# An antibody Fv against an Impact N-terminal domain

The antibody covers a surface where a strand runs into an acidic loop, bordered by helices and further loops that carry basic and aromatic side chains. This surface belongs to the Impact N-terminal domain-containing protein of Candidatus Kaiserbacteria.

Target sequence: MLEDRGSRYAVTIAHVAGKEDLLHVLSKLQSDDYFKTADHNSWAMIVVHDGVRYEFSNDDGETGAGKVILREMQKADITNAVSVVTRHFGGIKLERDRYAHIQTATRGALQKAREHHAE

Starting design: VH: QVQLVQSGGGVVQPRRSLRLSCAASGFTFSKHDMHWVRQAPGKGLEWVAVITYKGGRKYYADSVKGRFTVSRDNSKNTLYLQMNSLRAEDTSVYYCARLGSLVTRNGSSVTVIDTWGQGTLVTVSS VL: QPVLTQPPSASGSPGQRVTISCSGSSSNIELQNINWYQQLPGTAPKLLIYSDDDRHSGVPDRFSGSKSGTSASLAISGLQSEDEAVYYCAAADIKSEGDWVFGGGTKLTVL

The predicted pose of the binder on its target:
């Protein structure tokens, strides 16, 4: 979790094999008050199915966030996953730009996920 | 059809105040961030302010901070810009604009300023 | 103050293809969605292209966008007299909450 001036950024990474899994992940998040009350739940997804690569993203009102999350997933060479970046606004203007916070939070979560698998 | 209809412009003296209005229709106003963008005569577009839909957060260009206040009334589907301590350099056409959500060709969803009001002229002159 | 740089003018004859460039600092335009607006004389800007290369509803396919490296481009093929306008590139400002940045605008003259 990343926090700056009361704004909180949390990243959820889940395995997805296709559209049905994505809908289950998003529905599960929307049933949880933490995600339901968030200002934004921006996401990106990369799926390889039958050798074909699909990439999707959603800003969810955080302009440009989807592309930033997707780029971090591409750099990490992660597939068959969705990364959801959840923001709760803390009432105070951010010191650093919001793209940098999204990048840092996503990169950190992807690094932790990779280290876990390498064990 | 998404529409933004503006009113409230005019000629005012320096250091006076003026309030602009932007009436929205054809979309759920309360679910969109709203922006103000201005254009000085013969010049380019300059972003002025935003008010977010969630939490009502307000951000301003440095050139207007402390003098301008953006606000919204979701029950009236109306966006406002209160302009105080007006200066000659504030002379511009002022546009309200909506931050919309559009789907890309590959199925992703992006936010972008997609709809503009017709503009209203504010002239600050002695 | 603009971090997006455009040539101040461009011109072409009817039927020709013109390209309008938009460049930023070395890395920031690559990370952003670049949008293009058309402003006809005496009117409000109108969204043409969003997310670098997607046409907004109702925009003819002779308008196209592209982005490579630190530069974005708007291309207009089959130039027509009604294309005479000022064209702006735009992106969300990465250093602020909710701010937008516009290029200086390119005045296109149809000869």
């Amino acid at each position: 979790m990343l926090e700056d001036r009361g704004s909180r950024y949390a990243v959820t990474i889940a395995h997805v094999a296709g559209k049905e899994d994505l809908l289950h992940v998003l529905s599960k998040l929307q049933s949880d008050d933490y995600f339901k009350t968030a200002d934004h739940n921006s996401w990106a997804m990369i799926v390889v199915h039958d050798g074909v690569r699909y990439e999707f993203s959603n800003d969810d009102g955080e302009t440009g966030a989807g592309k930033v999350i997707l780029r971090e997933m591409q750099k990490a060479d992660i597939t068959n996953a969705v990364s959801v970046v959840t923001r709760h606004f803390g009432g105070i203007k951010l010191e650093r730009d919001r793209y940098a916070h999204i990048q840092t939070a996503t990169r950190g979560a992807l690094q932790k996920a990779r280290e876990h698998h390498a064990e | 059809q998404v529409q933004l209809v503006q009113s409230g412009g005019g000629v005012v003296q320096p250091r006076r105040s003026l309030r602009l209005s932007c009436a929205a229709s054809g979309f759920t106003f309360s679910k969109h961030d709203m922006h103000w963008v201005r254009q000085a005569p013969g010049k380019g577009l300059e972003w002025v302010a935003v008010i977010t839909y969630k939490g009502g957060r307000k951000y301003y260009a440095d050139s207007v901070k402390g003098r301008f206040t953006v606000s919204r009334d979701n029950s009236k589907n109306t966006l406002y810009l209160q302009m105080n301590s007006l200066r000659a350099e504030d002379t511009s056409v002022y546009y309200c604009a909506r931050l919309g959500s559009l789907v890309t060709r590959n199925g992703s969803s992006v936010t972008v300023i997609d709809t503009w009001g017709q503009g209203t002229l504010v002239t600050v002159s002695s | 103050q603009p971090v997006l740089t455009q040539p101040p003018s461009a011109s072409g004859s009817p039927g020709q293809r013109v390209t309008i460039s938009c460049s930023g600092s070395s890395s920031n335009i690559e990370l952003q969605n670049i949008n293009w607006y058309q402003q006809l004389p005496g009117t409000a800007p109108k969204l043409l292209i969003y997310s670098d290369d997607d046409r907004h509803s109702g925009v003819p396919d002779r308008f196209s966008g592209s982005k490579s490296g630190t530069s974005a481009s708007l291309a207009i093929s089959g130039l027509q007299s009604e294309d005479e306008a000022v064209y702006y590139c735009a992106a969300a400002d990465i250093k602020s909450e909710g701010d937008w940045v516009f290029g200086g605008g390119t005045k296109l003259t149809v000869l």

Nothing here was measured: structures and binding effects alike are computed predictions. Numbering is sequential along each chain and follows no antibody scheme. Antibody residues are marked VH or VL, and unmarked residues are the target's. Each trial is compared with the parent, the best design up to that point.

## The acidic loop

In the first trial, VH T111L/VL A92L is predicted to be severely damaging. In the parent, VH Thr111 of CDR-H3 lies against Gly61 and hydrogen-bonds to Thr63 and, through its backbone, to Asp59. VL Ala92 also rests on Thr63. The variant cannot be placed reliably on the target, so crowding by the larger leucines is only a plausible explanation. The starting design remains the parent.

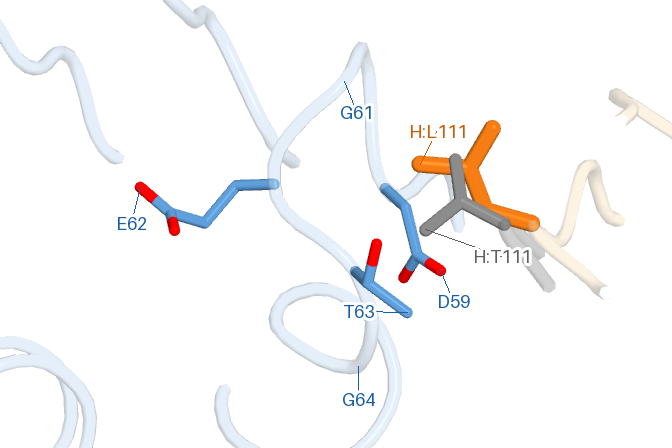
VH T111L beside target Asp59, Gly61 and Thr63, with the old side chain gray, the new one orange and target residues blue. Throughout, dashed lines are the polar contacts of just the one model drawn; the discussion ignores those that don't recur across predictions.

VH G55R/VH T111N/VL I94D is predicted to be highly advantageous. VH Asn111 hydrogen-bonds to the backbone of Gly61, while its own backbone engages Asp59 and Thr63. A short amide is a natural partner for exposed loop backbone. VL Asp94 stays against Tyr99, as the isoleucine did, and adds a backbone-to-backbone hydrogen bond with Arg98. VH Arg55 only grazes Thr37 and Asp39, but neighbouring VH Lys54 shifts from Ala38 and Asp39 to a salt bridge with Asp60. The credit cannot be divided, and all three substitutions enter the new parent.

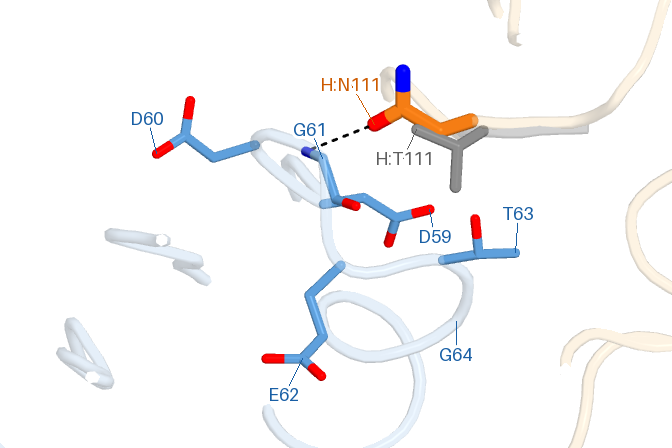
VH T111N with the target loop from Asp59 to Gly64.

Next, VH N111D/VL L31F is predicted to be damaging. VH Asp111 keeps the hydrogen bond to Gly61, but loses the one to Thr63 and brings a negative charge close to Asp59. In CDR-L1, VL Leu31 lay on Tyr99, whereas the phenylalanine lies on Arg71. Repulsion from the acidic loop is a likely cost, though the VL change may contribute. Neither is kept.

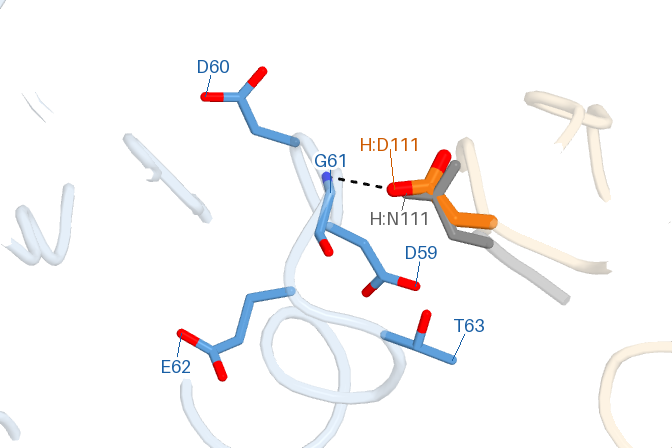
VH N111D near target Asp59, Gly61 and Thr63.

## Around target Lys67 and Lys93

The prediction for VL N33D/VL S96E is advantageous. VL Asp33 replaces a hydrogen bond to Lys67 with a salt bridge and settles against Gly64, although it also sits near the like charge of Asp59. VL Glu96 gives up the serine's backbone hydrogen bond to Arg98 for packing and a salt bridge with Lys93. Each new carboxylate meets a lysine, which probably explains the joint gain. This design becomes the parent.

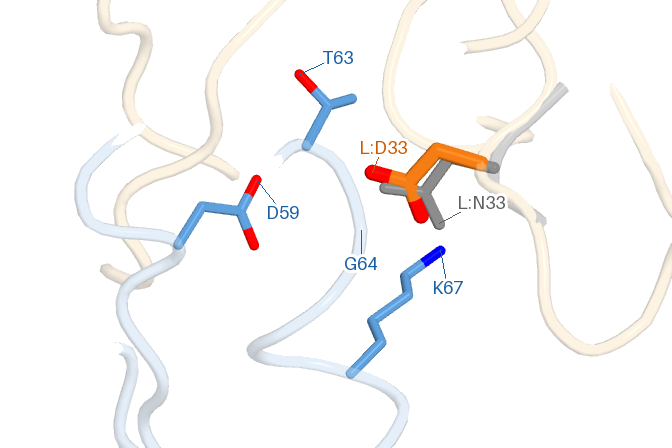
VL N33D among target Asp59, Thr63, Gly64 and Lys67.

## The strand and the CDR-H2 patch

VH R57I/VH S108P is predicted to be very damaging. The parent's VH Arg57 forms a salt bridge with Asp39 and leans on Phe89, while VH Ser108 hydrogen-bonds to the side chain and backbone of Ser57. No dependable pose emerges for the variant. Isoleucine has no charge, and proline has neither a hydroxyl nor a backbone NH, so either could undo these interactions. The parent stands.

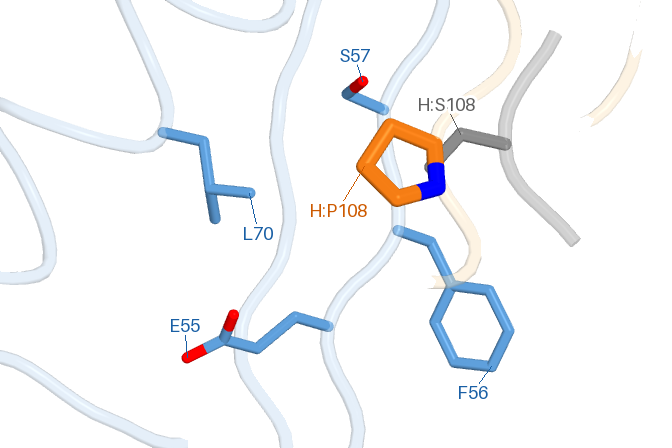
VH S108P beside target Glu55, Phe56, Ser57 and Leu70.

Together, VH K54F/VH S108V/VL L31Y is predicted to be severely damaging. It removes the lysine paired with Asp60 and the hydroxyl facing Ser57, and enlarges the leucine resting on Tyr99 and Ala100. Lost polar partners are a reasonable suspicion, but the modelled complex is too uncertain to show new contacts. The set is discarded.

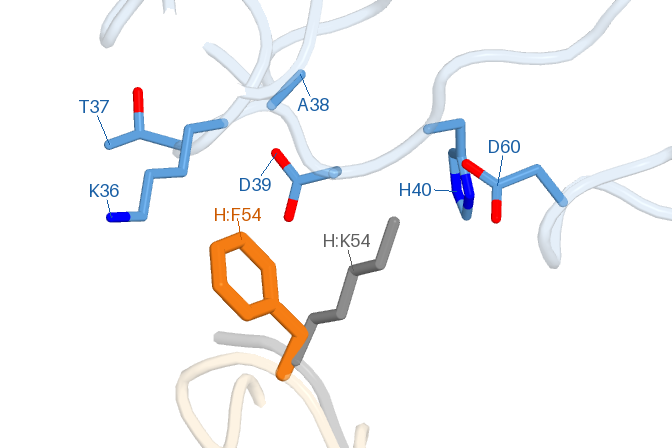
VH K54F, laid onto the parent's pose, near target Ala38, Asp39 and Asp60.

## Where the VH and VL loops meet the target

For VH R55V/VL S51G/VL D94F, the predicted effect is strongly damaging. VH Val55 scarcely reaches Thr37 and Asp39, against which the parent's arginine now packs. VL Gly51 keeps a backbone hydrogen bond to Lys67 but loses the one from the serine side chain. VL Phe94 preserves the packing against Asp97 and Tyr99 and the backbone bond to Arg98. These modest changes do not fully explain so large a drop, and none is retained.

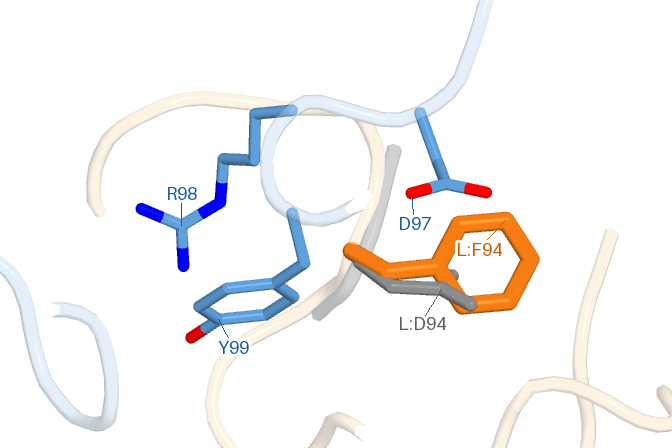
VL D94F against target Asp97, Arg98 and Tyr99.

VH Y59F/VH G107A/VH N111K is predicted to be highly damaging. VH Phe59 still meets Phe89, and VH Ala107 makes firmer contact with Phe56 than glycine did. VH Lys111 holds its backbone hydrogen bonds but loses the side-chain bond to Gly61, and VL Glu97 loses a salt bridge with Arg98. The result suggests that a positive charge near the acidic loop does not replace a well-placed amide, although the lysine is not tested alone. The parent is unchanged.

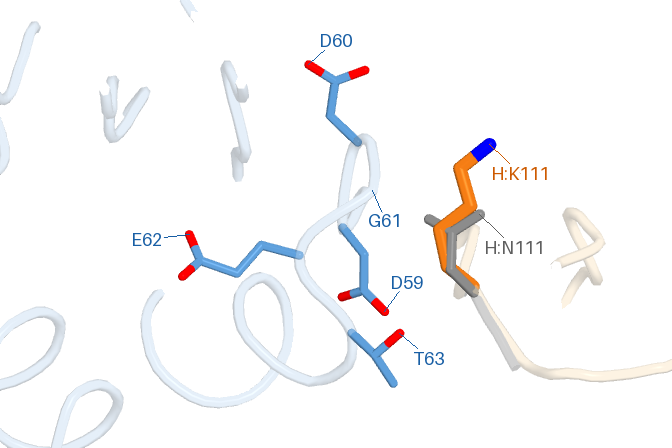
VH N111K with the target loop from Asp59 to Thr63.

A damaging effect is predicted for VH Y59G/VL L31V/VL E97D. VH Gly59 lacks the ring that met Phe89, and VL Val31 only skims the helices where leucine sat on Tyr99 and Ala100. VL Glu97 reached His40, Arg87, Phe89 and Arg98, but the aspartate makes no steady contact despite having the same charge. Every substitution shortens a side chain, so lost reach is the likely common cause. None goes forward.

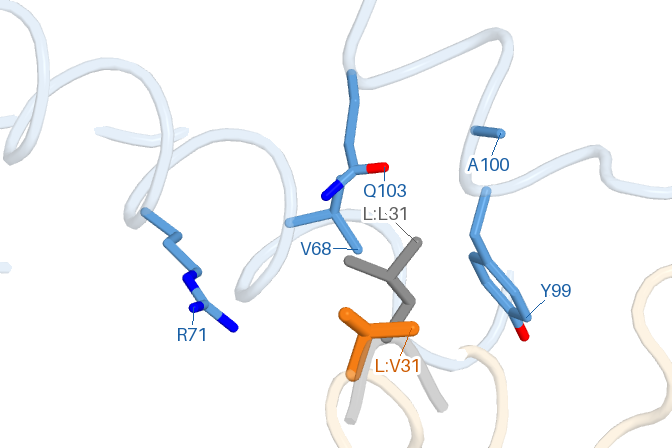
VL L31V facing target Val68, Arg71, Tyr99, Ala100 and Gln103.

The combination VH G107A/VH N111M/VL S51L is predicted to be very damaging. Hydrophobic side chains replace the amide bonded to Gly61 and the hydroxyl bonded to Lys67, and a methyl group is added near Phe56. Losing those hydrogen bonds may be responsible, but the variant has no trustworthy pose to confirm it. The parent stays.

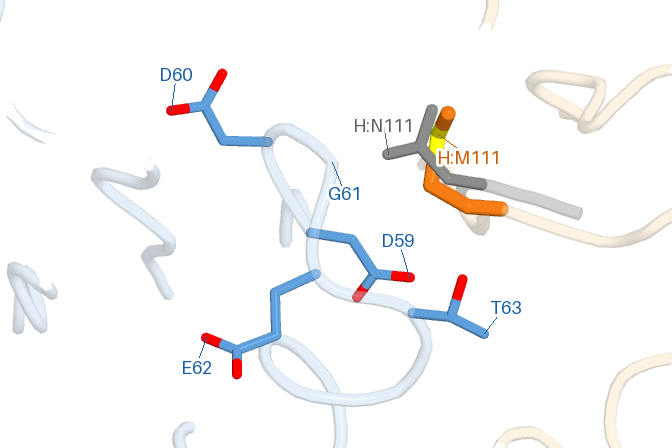
VH N111M beside target Asp59, Gly61 and Thr63.

VH N106S/VL D33N is predicted to be damaging. VH residue 106 merely brushes Glu55 and Phe56 with either side chain. Restoring VL Asn33 reduces the Lys67 salt bridge to a hydrogen bond and drops the Gly64 contact, while VL Glu97 loses its bridge to Arg98. This suggests that the aspartate is worth its proximity to Asp59, without strictly isolating it. The parent keeps both residues.

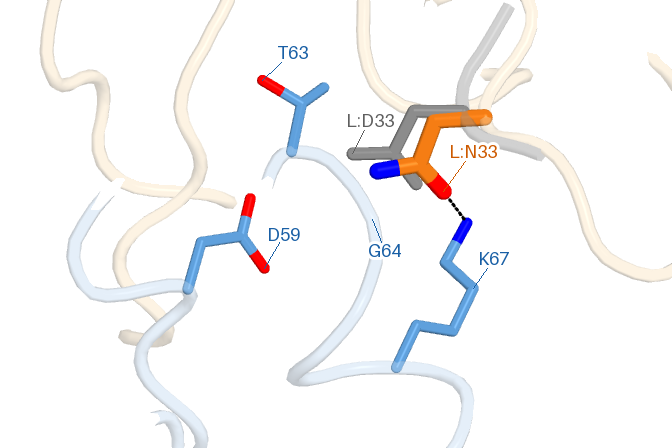
VL D33N near target Asp59, Gly64 and Lys67.

With VH S109Y/VH V110M/VL D94F, the prediction is severely damaging. VH Tyr109 maintains the serine's backbone pairing with Ser57 and Asp59, and VH Met110 presses on Asp59 and Lys67, where valine hardly reached Asp59. VL Phe94 keeps its bond to Arg98 but leaves Tyr99, and VL Ser51 loses its backbone bond to Lys67. Added bulk may disturb the polar contacts around that lysine, though the size of the loss is not clear from the contacts. The set is dropped.

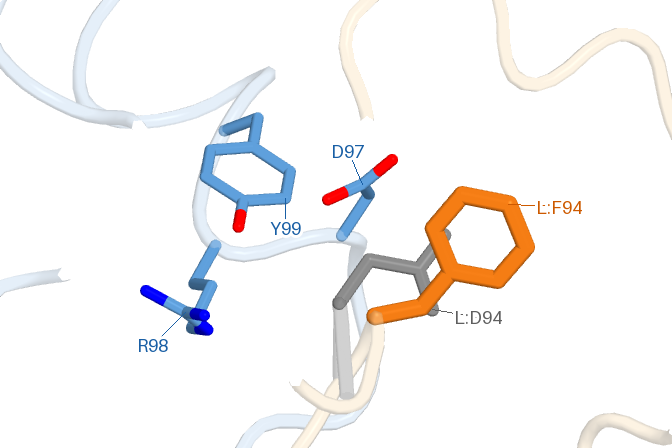
VL D94F alongside target Asp97, Arg98 and Tyr99.

VH L99N/VH S108A is predicted to be strongly damaging. VH residue 99 is marginal to the interface before and after. VH Ala108 loses the serine's hydrogen bonds to Ser57 and is left in only glancing contact. The missing hydroxyl is a plausible cause, consistent with the proline and valine trials, but VH Asn99 could also alter the shape of CDR-H3. Neither is adopted.

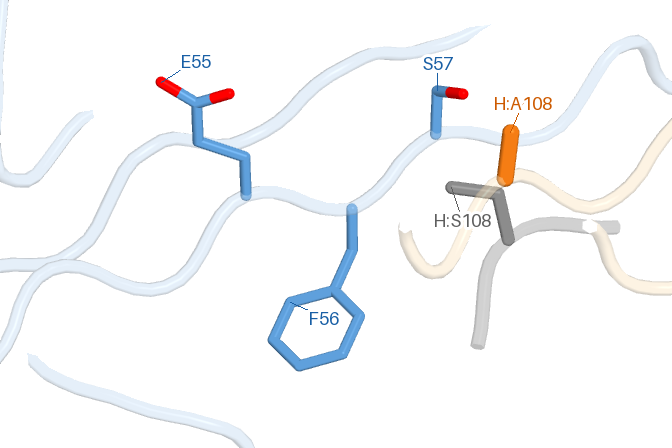
VH S108A next to target Glu55, Phe56 and Ser57.

Restoring starting residues with VH N111T/VL D94I/VL E96S is predicted to be highly damaging. VH Thr111 still bonds to Asp59 and Thr63 but not to Gly61. VL Ile94 rests on Tyr99 without the backbone bond to Arg98. VL Ser96 touches Lys93 and bonds to the Leu94 backbone, but cannot form the salt bridge. Since VH Arg55 and VL Asp33 are still present, the replaced residues appear to matter as a group, and the parent is retained.

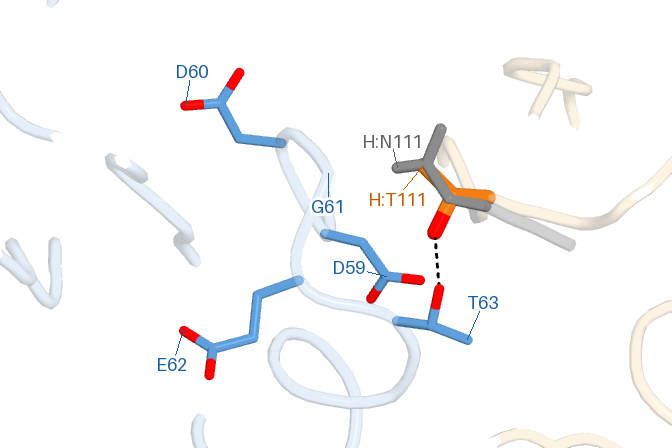
VH N111T with the target loop from Asp59 to Gly64.

## The whole interface

The best design comes from the fourth trial and carries VH G55R/VH T111N/VL N33D/VL I94D/VL S96E. Relative to the start, this set is predicted to be highly advantageous.

Final design: VH: QVQLVQSGGGVVQPRRSLRLSCAASGFTFSKHDMHWVRQAPGKGLEWVAVITYKRGRKYYADSVKGRFTVSRDNSKNTLYLQMNSLRAEDTSVYYCARLGSLVTRNGSSVNVIDTWGQGTLVTVSS VL: QPVLTQPPSASGSPGQRVTISCSGSSSNIELQDINWYQQLPGTAPKLLIYSDDDRHSGVPDRFSGSKSGTSASLAISGLQSEDEAVYYCAAADDKEEGDWVFGGGTKLTVL

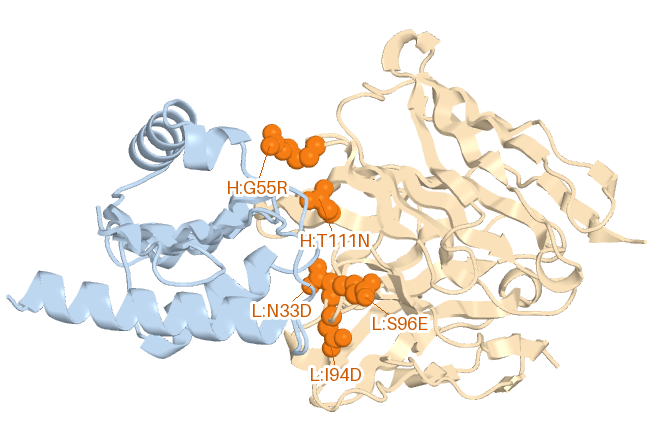
The final complex, with the target pale blue, the antibody pale orange and side chains that differ from the start as orange spheres.

No substitution is tried alone, so preferences at single positions are inferences. Along the strand and acidic loop, the predictions favor small, neutral, polar side chains: VH Ser108 at Ser57 and VH Asn111 at Gly61, with the backbone of VH Ser109 pairing between them. Facing the target's basic residues, they favor carboxylates of sufficient reach: VL Asp33 and VL Asp52 at Lys67, supported by VL Ser51, then VL Glu96 at Lys93 and VL Glu97 at Arg87 and Arg98. VL Asp94 adds a backbone link to Arg98.

In CDR-H2 the favored charges reverse, with VH Lys54 at Asp60 and VH Arg57 at Asp39. VH Tyr59 and VL Leu31 cover the aromatic Phe89 and Tyr99. The predictions disfavor combinations that put charge or hydrophobic bulk at VH 111, remove the hydroxyl at VH 108, trade polar contacts for large hydrophobic ones, or shorten side chains until they miss their partners.